# Fitting a minibinder to an adenine-specific DNA methyltransferase

This site posed a problem of mixed chemistry: helices rich in aromatic and aliphatic side chains lay beside loops carrying acidic ones. A binder had to cover the oily surface without stranding charges away from water. The target was a site-specific DNA-methyltransferase (adenine-specific) from Bacillota, and the binder a 75-residue, three-helix protein. All structures and binding effects here came from calculation, not experiment.

Target sequence: MSEQVTTIQQALWNSANVLRSKMDANEYKNYTLGIIFYKFLSDQLLEKTCDLMGEDFVDLNQAQALYEETYYDEEDGEDLLNELRYTYSYTIHPDFTFTKFMEKINDNNFMLEELAQGFRDIERSHPDFENLFEDVDLMSRRLGPTPQKRNQTITAVMKELAGLNFAKNADLLGDAYEFLLGQFASESGKKAGEFYTPQPVSELMTRIAIQGKEDKLGLTAYDPTMGFRVIIVIEANSYVNIRSSRLLPKFKTQKINSWCAA

Starting binder: NNLLKQLFSLLKQIQEVAAQIAEARKSGGDSEEIKKLQKKLQKLIKQFNDIYDEAEKNEDYRVYLRYFAFYLYIR

The two are predicted to dock like this:
């Protein structure tokens, strides 16, 4: 019971400690949140690889080995990537998974630029992912005065998070984010007003509600070829806002099927 | 202060009710049962939207809500 929950909170506390002496809470929360989310995307992809290949998920290292083997297989590699793109709209090259980064860290062979490339590869996978990691500035001198020192700082953060397993546990991600928000709020004090263009998840849920409020929710939101269907529009901040008038057939089909299959 | 946890919990409940509706339709279920489930779904969606609106008012949630939106997208 308590050991895994304690491990999550300890890992988050320890990762914040790495950065606390270098930057204020508003800045270091952006690094920890973004790196945690990257790890979540990486862990989820590895677990899905096991599912797609008909293998039990044992641990992240086993899944990484399977992913590398399958990725380079002349027959299976492209099929795997196509299924991952269809399922998630993103992929992560096997050299850029969080698990592979930890292997490189353990071999003293990790380059911070690889994490930066991993962020960009996800952002470029779909127009809706543009600027996903914009709040994580891996080139900031707050991380260190030289590339080597910045590499060491991020490596220390990643080491504190390495023991977490986010595959299949969305509650764990939510718990982690709530812990970090509460910790950062107690440390940061009041913020001066900042400008943000709000493109919130509430517009996504408003699209769902509009489809659900018509007398047709049970009748027309259920496409016979796709099962129960709810139209989902993600209207986040400026990086997805206008370009995500998101009634694209592929997006609608994938998201609705995921919701119904759950 | 656990608004994000509530959003994740409501999302799970929304998914569960949507699956129940799909299963009821597939098995030729009672139209009154389906209408009851649809009303429950609408209530859950409203609760989700209300909590999201509260979280959106606080800029400290901005980065969290962005990652939460992408989490919804990739599911």
């Amino acid at each position: 019971m308590s050991e895994q929950v304690t491990t999550i909170q300890q890992a988050l506390w320890n990762s914040a400690n790495v950065l606390r002496s270098k930057m204020d809470a508003n800045e270091y929360k952006n690094y920890t949140l973004g790196i945690i989310f990257y790890k979540f995307l990486s862990d989820q992809l590895l677990e899905k690889t096991c599912d797609l290949m008909g293998e039990d998920f044992v641990d992240l290292n086993q899944a990484q080995a399977l992913y590398e083997e399958t990725y380079y297989d002349e027959e299976d590699g492209e099929d795997l990537l196509n299924e991952l793109r269809y399922t998630y709209s993103y992929t992560i090259h096997p050299d850029f998974t969080f698990t592979k980064f930890m292997e490189k860290i353990n071999d003293n062979n990790f380059m911070l630029e690889e994490l930066a490339q991993g962020f960009r590869d996800i952002e470029r996978s779909h127009p809706d992912f543009e600027n996903l990691f914009e709040d994580v500035d891996l080139m900031s001198r707050r991380l260190g005065p030289t590339p080597q020192k910045r590499n060491q700082t991020i490596t220390a953060v990643m080491k504190e998070l390495a023991g977490l397993n986010f595959a299949k546990n969305a509650d764990l991600l939510g718990d982690a984010y709530e812990f970090l928000l509460g910790q950062f709020a107690s440390e940061s004090g009041k913020k001066a007003g900042e400008f943000y263009t709000p493109q919130p998840v509430s517009e996504l849920m408003t699209r769902i509600a509009i489809q659900g409020k018509e007398d047709k929710l049970g009748l027309t939101a259920y496409d016979p070829t796709m099962g129960f269907r709810v139209i989902i529009v993600i209207e986040a901040n400026s990086y997805v806002n206008i370009r995500s008038s998101r009634l694209l057939p592929k997006f609608k089909t994938q998201k609705i099927n995921s919701w119904c299959a759950a | 202060n656990n608004l994000l946890k509530q959003l994740f919990s409501l999302l799970k409940q929304i998914q569960e009710v949507a699956a129940q509706i799909a299963e009821a339709r597939k098995s030729g279920g009672d139209s009154e049962e389906i209408k009851k489930l649809q009303k429950k779904l609408q209530k859950l969606i409203k609760q989700f939207n209300d909590i999201y609106d509260e979280a959106e008012k606080n800029e400290d949630y901005r980065v969290y809500l962005r990652y939460f939106a992408f989490y919804l997208y990739i599911r």

Each design was compared with the parent sequence, the best one up to that point. Edits always refer to the binder.

## p.Arg66Glu and p.Tyr71Phe

In helix 3, Arg66 formed salt bridges with target Glu134 and Asp135, while Tyr71 lay against target Phe40 and Ala170. With p.Arg66Glu and p.Tyr71Phe, predicted affinity was lower, and the pair was dropped. The binder could not be placed reliably. Repulsion between carboxylates was a plausible cause, though the lost hydroxyl may also have mattered.

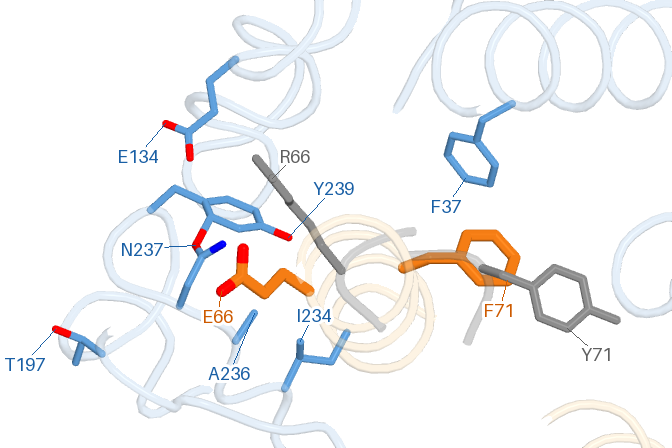
p.Arg66Glu and p.Tyr71Phe laid onto the earlier pose near target Phe37 and Glu134, with old side chains gray, new ones orange and target residues blue. Each close-up shows one of several predicted models, with close polar atoms joined by dashes; the discussion ignores those that don't recur across predictions.

## p.Arg75Gln

The C-terminal Arg75 had no steady target partner. Predicted affinity was higher with p.Arg75Gln, which entered the parent sequence. Gln75 only grazed target Phe40 and Gln44, and the binder shifted, losing the hydrogen bond from its Tyr73 to target His126. Shedding an unpaired charge may have helped.

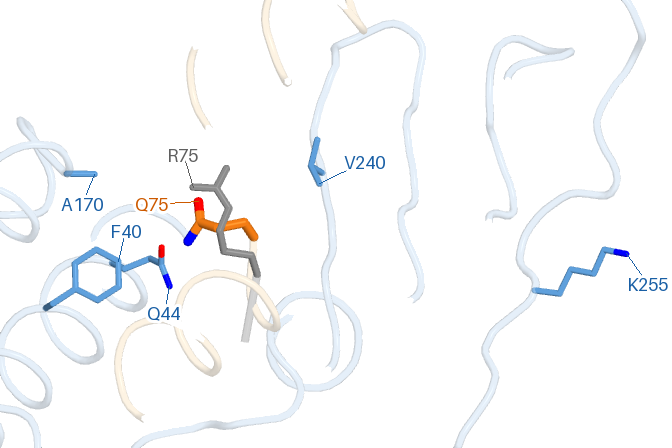
p.Arg75Gln with target Phe40 and Gln44.

## p.Arg66His and p.Ala69Val

Arg66 still paired with the target's acidic loop, and Ala69 brushed target Ile242. Together, p.Arg66His and p.Ala69Val gave higher predicted affinity and were kept. His66 gave up the salt bridges but rested against target Leu132 and hydrogen-bonded to its backbone; Val69 skimmed target Val230. The compact ring perhaps suited this loop better, though neither edit was tested alone.

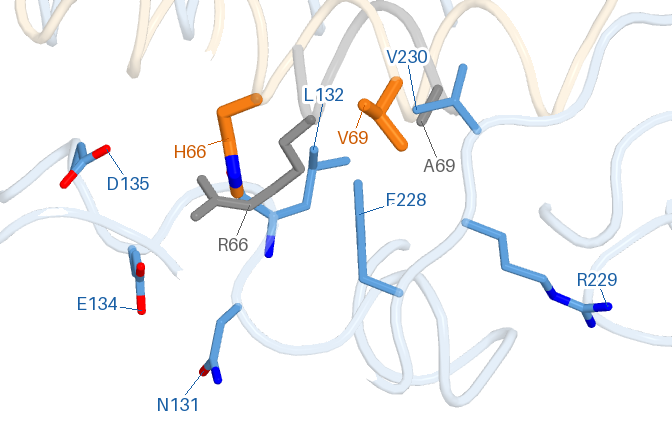
p.Arg66His and p.Ala69Val with target Leu132, Glu134 and Val230.

## p.Glu59Ala and p.Ile74Lys

Along helix 3, Glu59 contacted target Tyr196, and Ile74 nestled among target Phe40, Tyr90 and Phe129. Predicted affinity was much lower with p.Glu59Ala and p.Ile74Lys, so both were discarded. No dependable pose emerged. A charge forced into that aromatic cluster seemed the likelier cause.

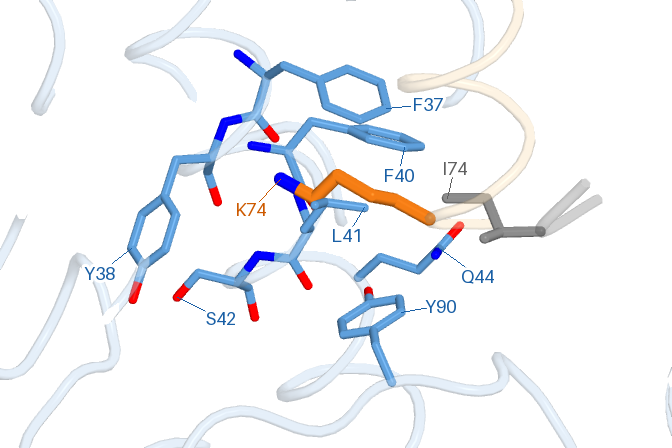
p.Ile74Lys laid onto the earlier pose near target Phe40 and Tyr90.

## p.Asn1Met

The N-terminal Asn1 made no lasting target contact. p.Asn1Met left predicted affinity essentially unchanged and was not adopted. Met1 found no partner either, although a shift brought binder Leu41 and Ile45 against the target.

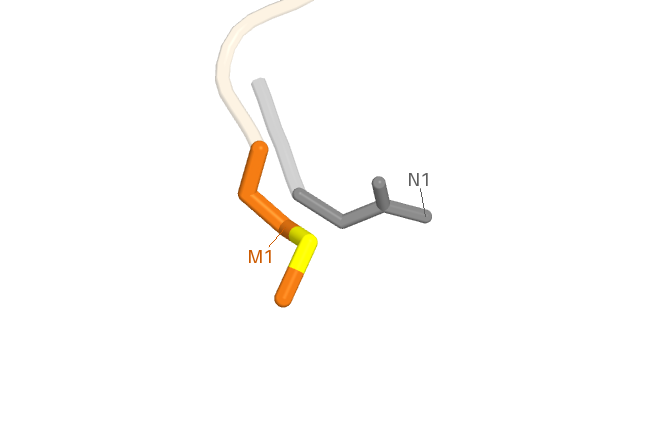
p.Asn1Met, with no target residue close enough to draw.

## p.Ile21Tyr and p.Tyr71Leu

Ile21, in helix 1, had no consistent partner, whereas Tyr71 sat against target Phe40 and Leu173. Combining p.Ile21Tyr with p.Tyr71Leu made predicted affinity much lower, and the parent sequence stood. The binder's placement became uncertain. Leucine may have filled the ring's space poorly, or the bulkier Tyr21 may have disturbed the fold.

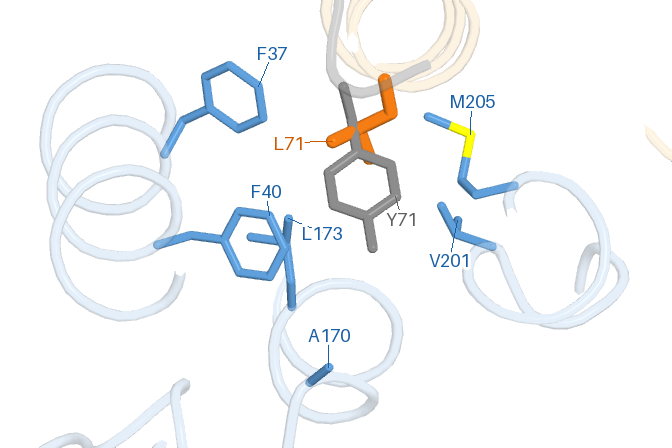
p.Tyr71Leu with target Phe40 and Leu173.

## p.Phe48Leu and p.Phe70Glu

Phe48, in helix 2, touched target Ile232, and Phe70, in helix 3, met target Phe37, Phe129 and Leu132. Predicted affinity came out lower for p.Phe48Leu with p.Phe70Glu, and neither was kept. In a different pose, Leu48 grazed target Val230, while Glu70 hydrogen-bonded to the backbone of target Gly174 but approached the like charge of target Asp171. The hydrophobic patch probably disfavored a carboxylate.

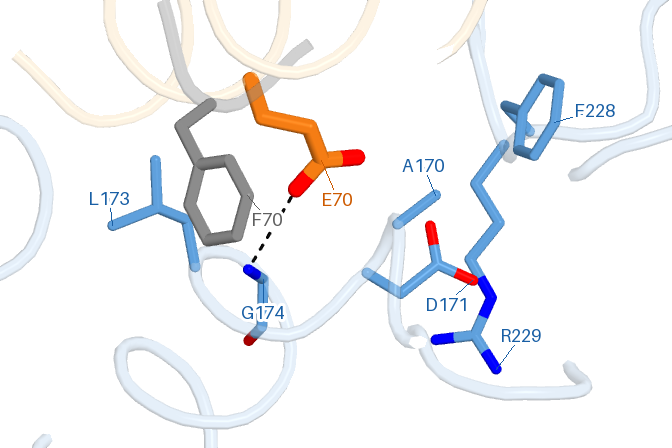
p.Phe70Glu near target Asp171 and Gly174, with the old binder laid onto the new pose.

## p.Ile14Leu

Ile14, in helix 1, leaned on target Ile232. After p.Ile14Leu, predicted affinity was about the same, and isoleucine stayed. Leu14 lost that contact, perhaps offset by new hydrogen bonds from binder Asn49 and His66 to the target backbone.

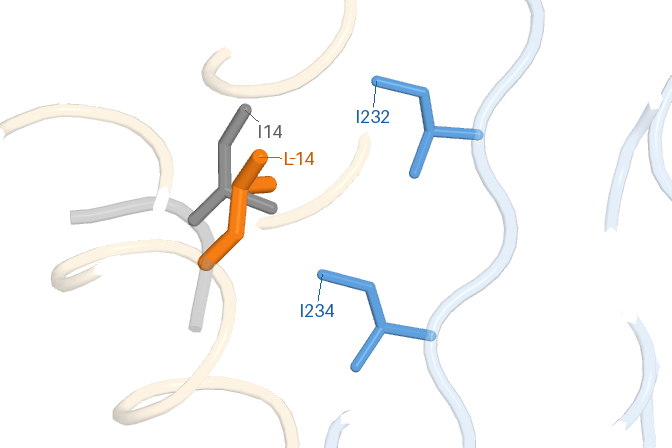
p.Ile14Leu with target Ile232 and Ile234.

## p.Asn49Leu and p.Tyr73Lys

Asn49, in helix 2, lacked a steady partner; Tyr73, in helix 3, covered target Asp128 and Phe129. The design carrying p.Asn49Leu and p.Tyr73Lys had higher predicted affinity and became the parent sequence. Leu49 met target Val201 and Ser202, while Lys73 reached target Leu204 and hydrogen-bonded to the backbone of target Asp128. The binder shifted, bringing helix 1 against target Met205 and Ala209. Wider hydrophobic coverage was a likely benefit, but the credit could not be divided.

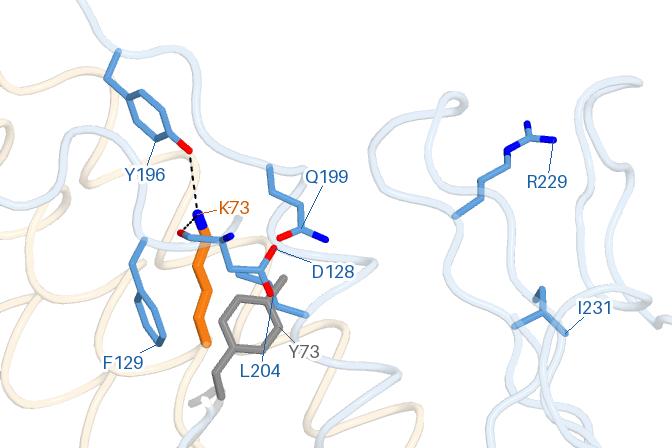
p.Tyr73Lys with target Asp128, Phe129 and Leu204.

## p.Lys26Met and p.Phe48His

Lys26, in helix 1, brushed target Lys216, and Phe48 now rested on target Val201 and Met205. With p.Lys26Met and p.Phe48His, predicted affinity was much lower, and both were abandoned. Neither new residue held a contact, and helix 1 lost its hold on target Met205 and Ala209. Histidine was probably too polar for that surface.

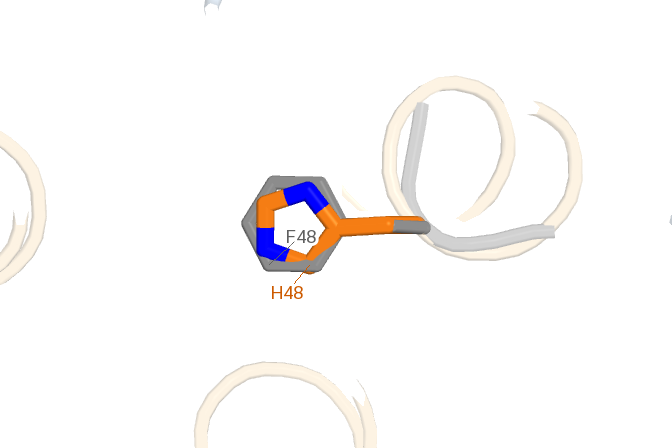
p.Phe48His with the old binder laid onto the new pose and no target residue close enough to draw.

## p.Arg62Gln and p.His66Arg

Arg62, in helix 3, lay against target Phe195, and His66 held the backbone of target Leu132. p.Arg62Gln with p.His66Arg gave much lower predicted affinity and was rejected. Gln62 kept its contact, and Arg66 regained salt bridges to target Glu134 and Asp135, but the backbone bond and some hydrophobic contacts disappeared. Exposed ion pairs, competing with water, may have been poor compensation.

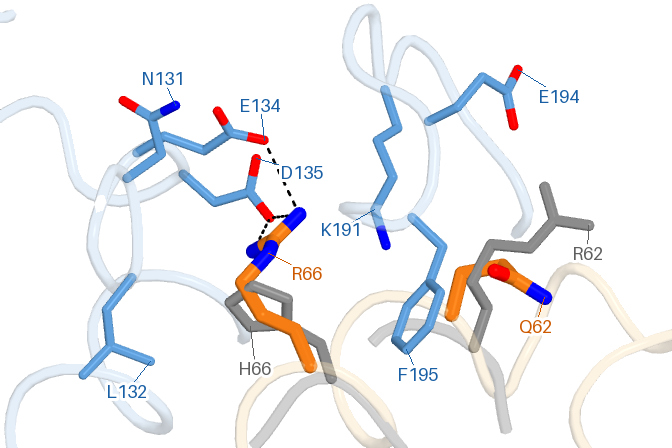
p.Arg62Gln and p.His66Arg with target Glu134, Asp135 and Phe195.

## p.Lys26Asn

Lys26 was again only skimming target Lys216. Predicted affinity hardly moved with p.Lys26Asn, which was not retained. Asn26 hydrogen-bonded to that lysine, but lost contacts with target Val201, Met205 and Ala209 may have cancelled any gain.

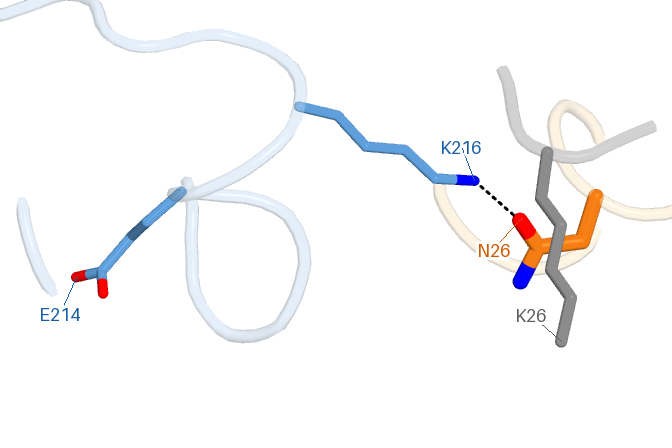
p.Lys26Asn with target Glu214 and Lys216.

## p.His66Asp

His66 contacted target Leu132 and bonded to its backbone. On its own, p.His66Asp made predicted affinity much lower, so histidine remained. The model settled on no trustworthy pose. Aspartate presumably could not donate that hydrogen bond and was repelled by target Glu134 and Asp135, consistent with the earlier glutamate design.

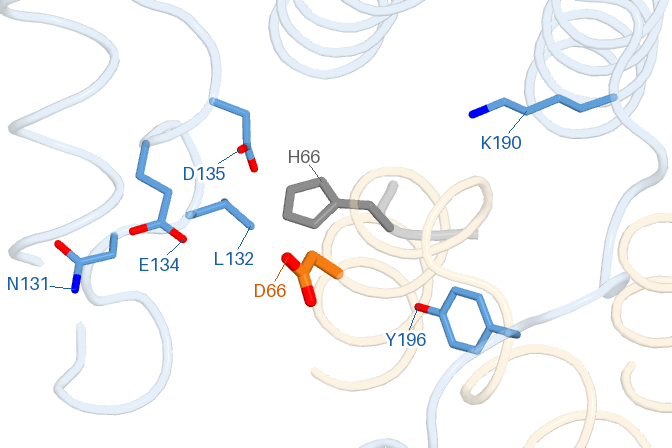
p.His66Asp with target Leu132, Glu134 and Asp135.

## p.Gln15Arg and p.Phe70Ala

Gln15, in helix 1, touched target Ile208, and Phe70 lay among target Phe37, Phe129 and Leu132. Predicted affinity was higher with p.Gln15Arg and p.Phe70Ala, and both were carried forward. Arg15 grazed target Ile208 and Gln211; Ala70 retained only Phe37. Binder Arg62 regained its salt bridge to target Asp135, and binder Tyr67 reached target Phe133. Alanine may have let helix 3 settle without introducing glutamate's charge, though its effect was not isolated.

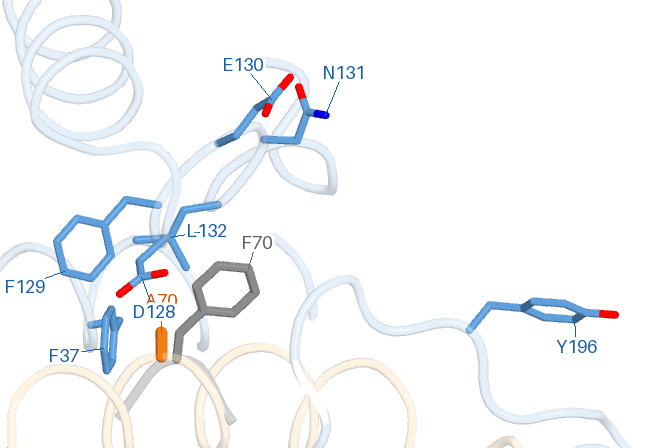
p.Phe70Ala with target Phe37, Phe129 and Leu132.

## p.Leu4Ile

Leu4, early in helix 1, fitted against target Tyr177 and Leu181. Its isomer, introduced by p.Leu4Ile, gave lower predicted affinity and was set aside. Ile4 made only glancing contact there, although binder Lys5 gained a salt bridge to target Glu178. Branching nearer the backbone probably spoiled the fit.

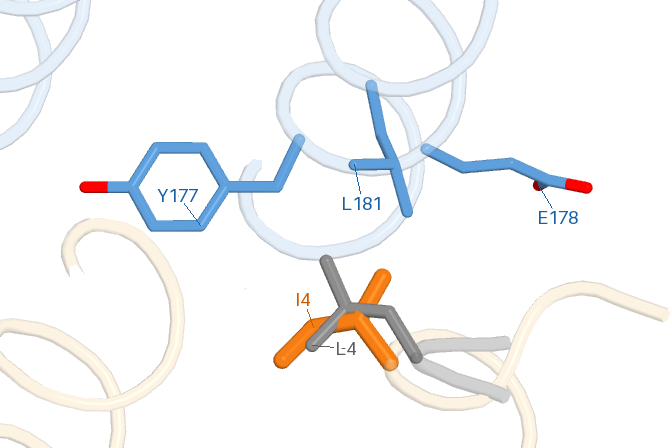
p.Leu4Ile with target Tyr177, Glu178 and Leu181.

## p.Phe48Tyr

Phe48 lay against target Met205. p.Phe48Tyr added just a hydroxyl, yet predicted affinity was much lower, and phenylalanine stayed. Tyr48 had no steady contact, and helix 1 slipped off target Met205, Ile208 and Ala209. The nonpolar junction apparently had no place for a polar group.

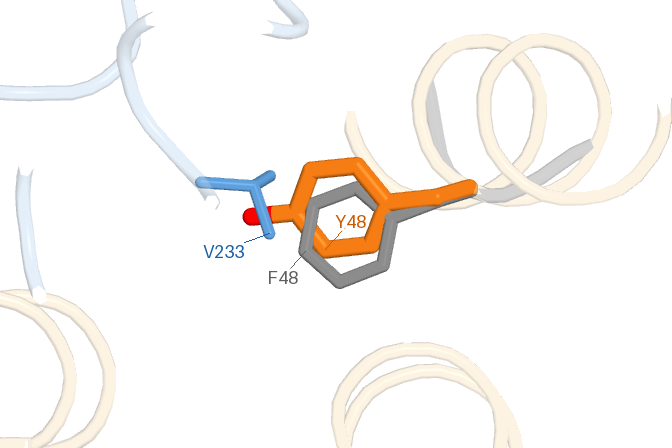
p.Phe48Tyr near target Val233, with the old binder laid onto the new pose.

## p.Phe48Asn and p.Asp60Glu

Phe48 still met target Met205, while Asp60, in helix 3, hydrogen-bonded to the backbone of target Ser186. For p.Phe48Asn with p.Asp60Glu, predicted affinity was much lower, and neither was adopted. Asn48 lost contact, and the longer Glu60 gave up the bond, merely brushing target Lys29, Leu181 and Ala185. Either could have contributed, but the result fitted a dislike of polarity at binder position 48.

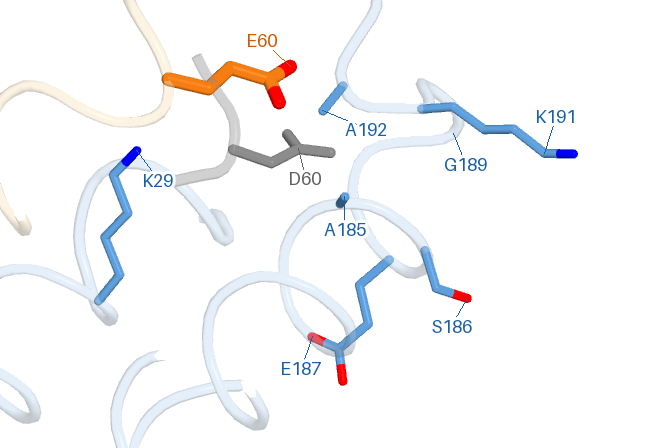
p.Asp60Glu with target Lys29, Ala185 and Ser186.

## What this target wants from a binder

The best design combined p.Gln15Arg, p.Asn49Leu, p.Arg66His, p.Ala69Val, p.Phe70Ala, p.Tyr73Lys and p.Arg75Gln. Its predicted affinity was much higher than that of the starting binder, and its interface was modelled with confidence.

Final binder: NNLLKQLFSLLKQIREVAAQIAEARKSGGDSEEIKKLQKKLQKLIKQFLDIYDEAEKNEDYRVYLHYFVAYLKIQ

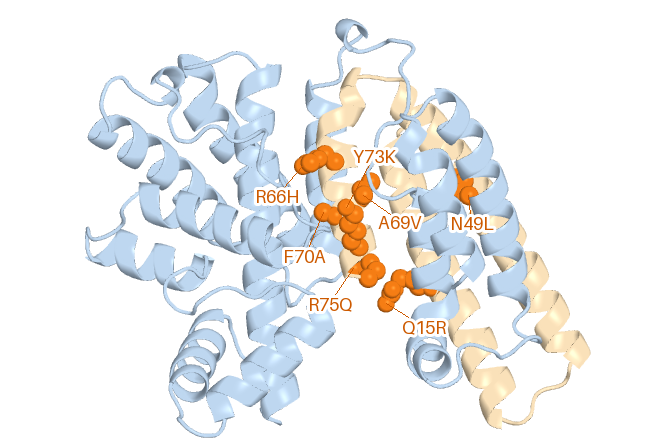
The final complex, target pale blue and binder pale orange, with side chains that differ from the start as orange spheres.

The predictions favored a broad hydrophobic interface centered on helix 3. Binder Tyr64 and Tyr67, never varied, covered target Leu33 and Tyr177, while binder Tyr71 and Ile74 met the aromatic patch of target Phe40, Tyr90 and Phe129. Binder Phe48, Leu49 and helix 1 covered the target helix from Val201 to Ala209. Around this core, binder Asp60, His66 and Lys73 hydrogen-bonded to target backbone, and binder Lys12, Asp53 and Arg62 formed salt bridges.

Single edits supported leucine at binder position 4, phenylalanine at 48, histidine over aspartate at 66 and glutamine over arginine at 75. Paired edits suggested, less firmly, an aliphatic residue at 49, tyrosine at 71 and room for alanine at 70. The models argued against acids at 66 and polar groups at 48, and more tentatively against charges at 70 or 74 and trading hydrophobic or backbone contacts for extra salt bridges.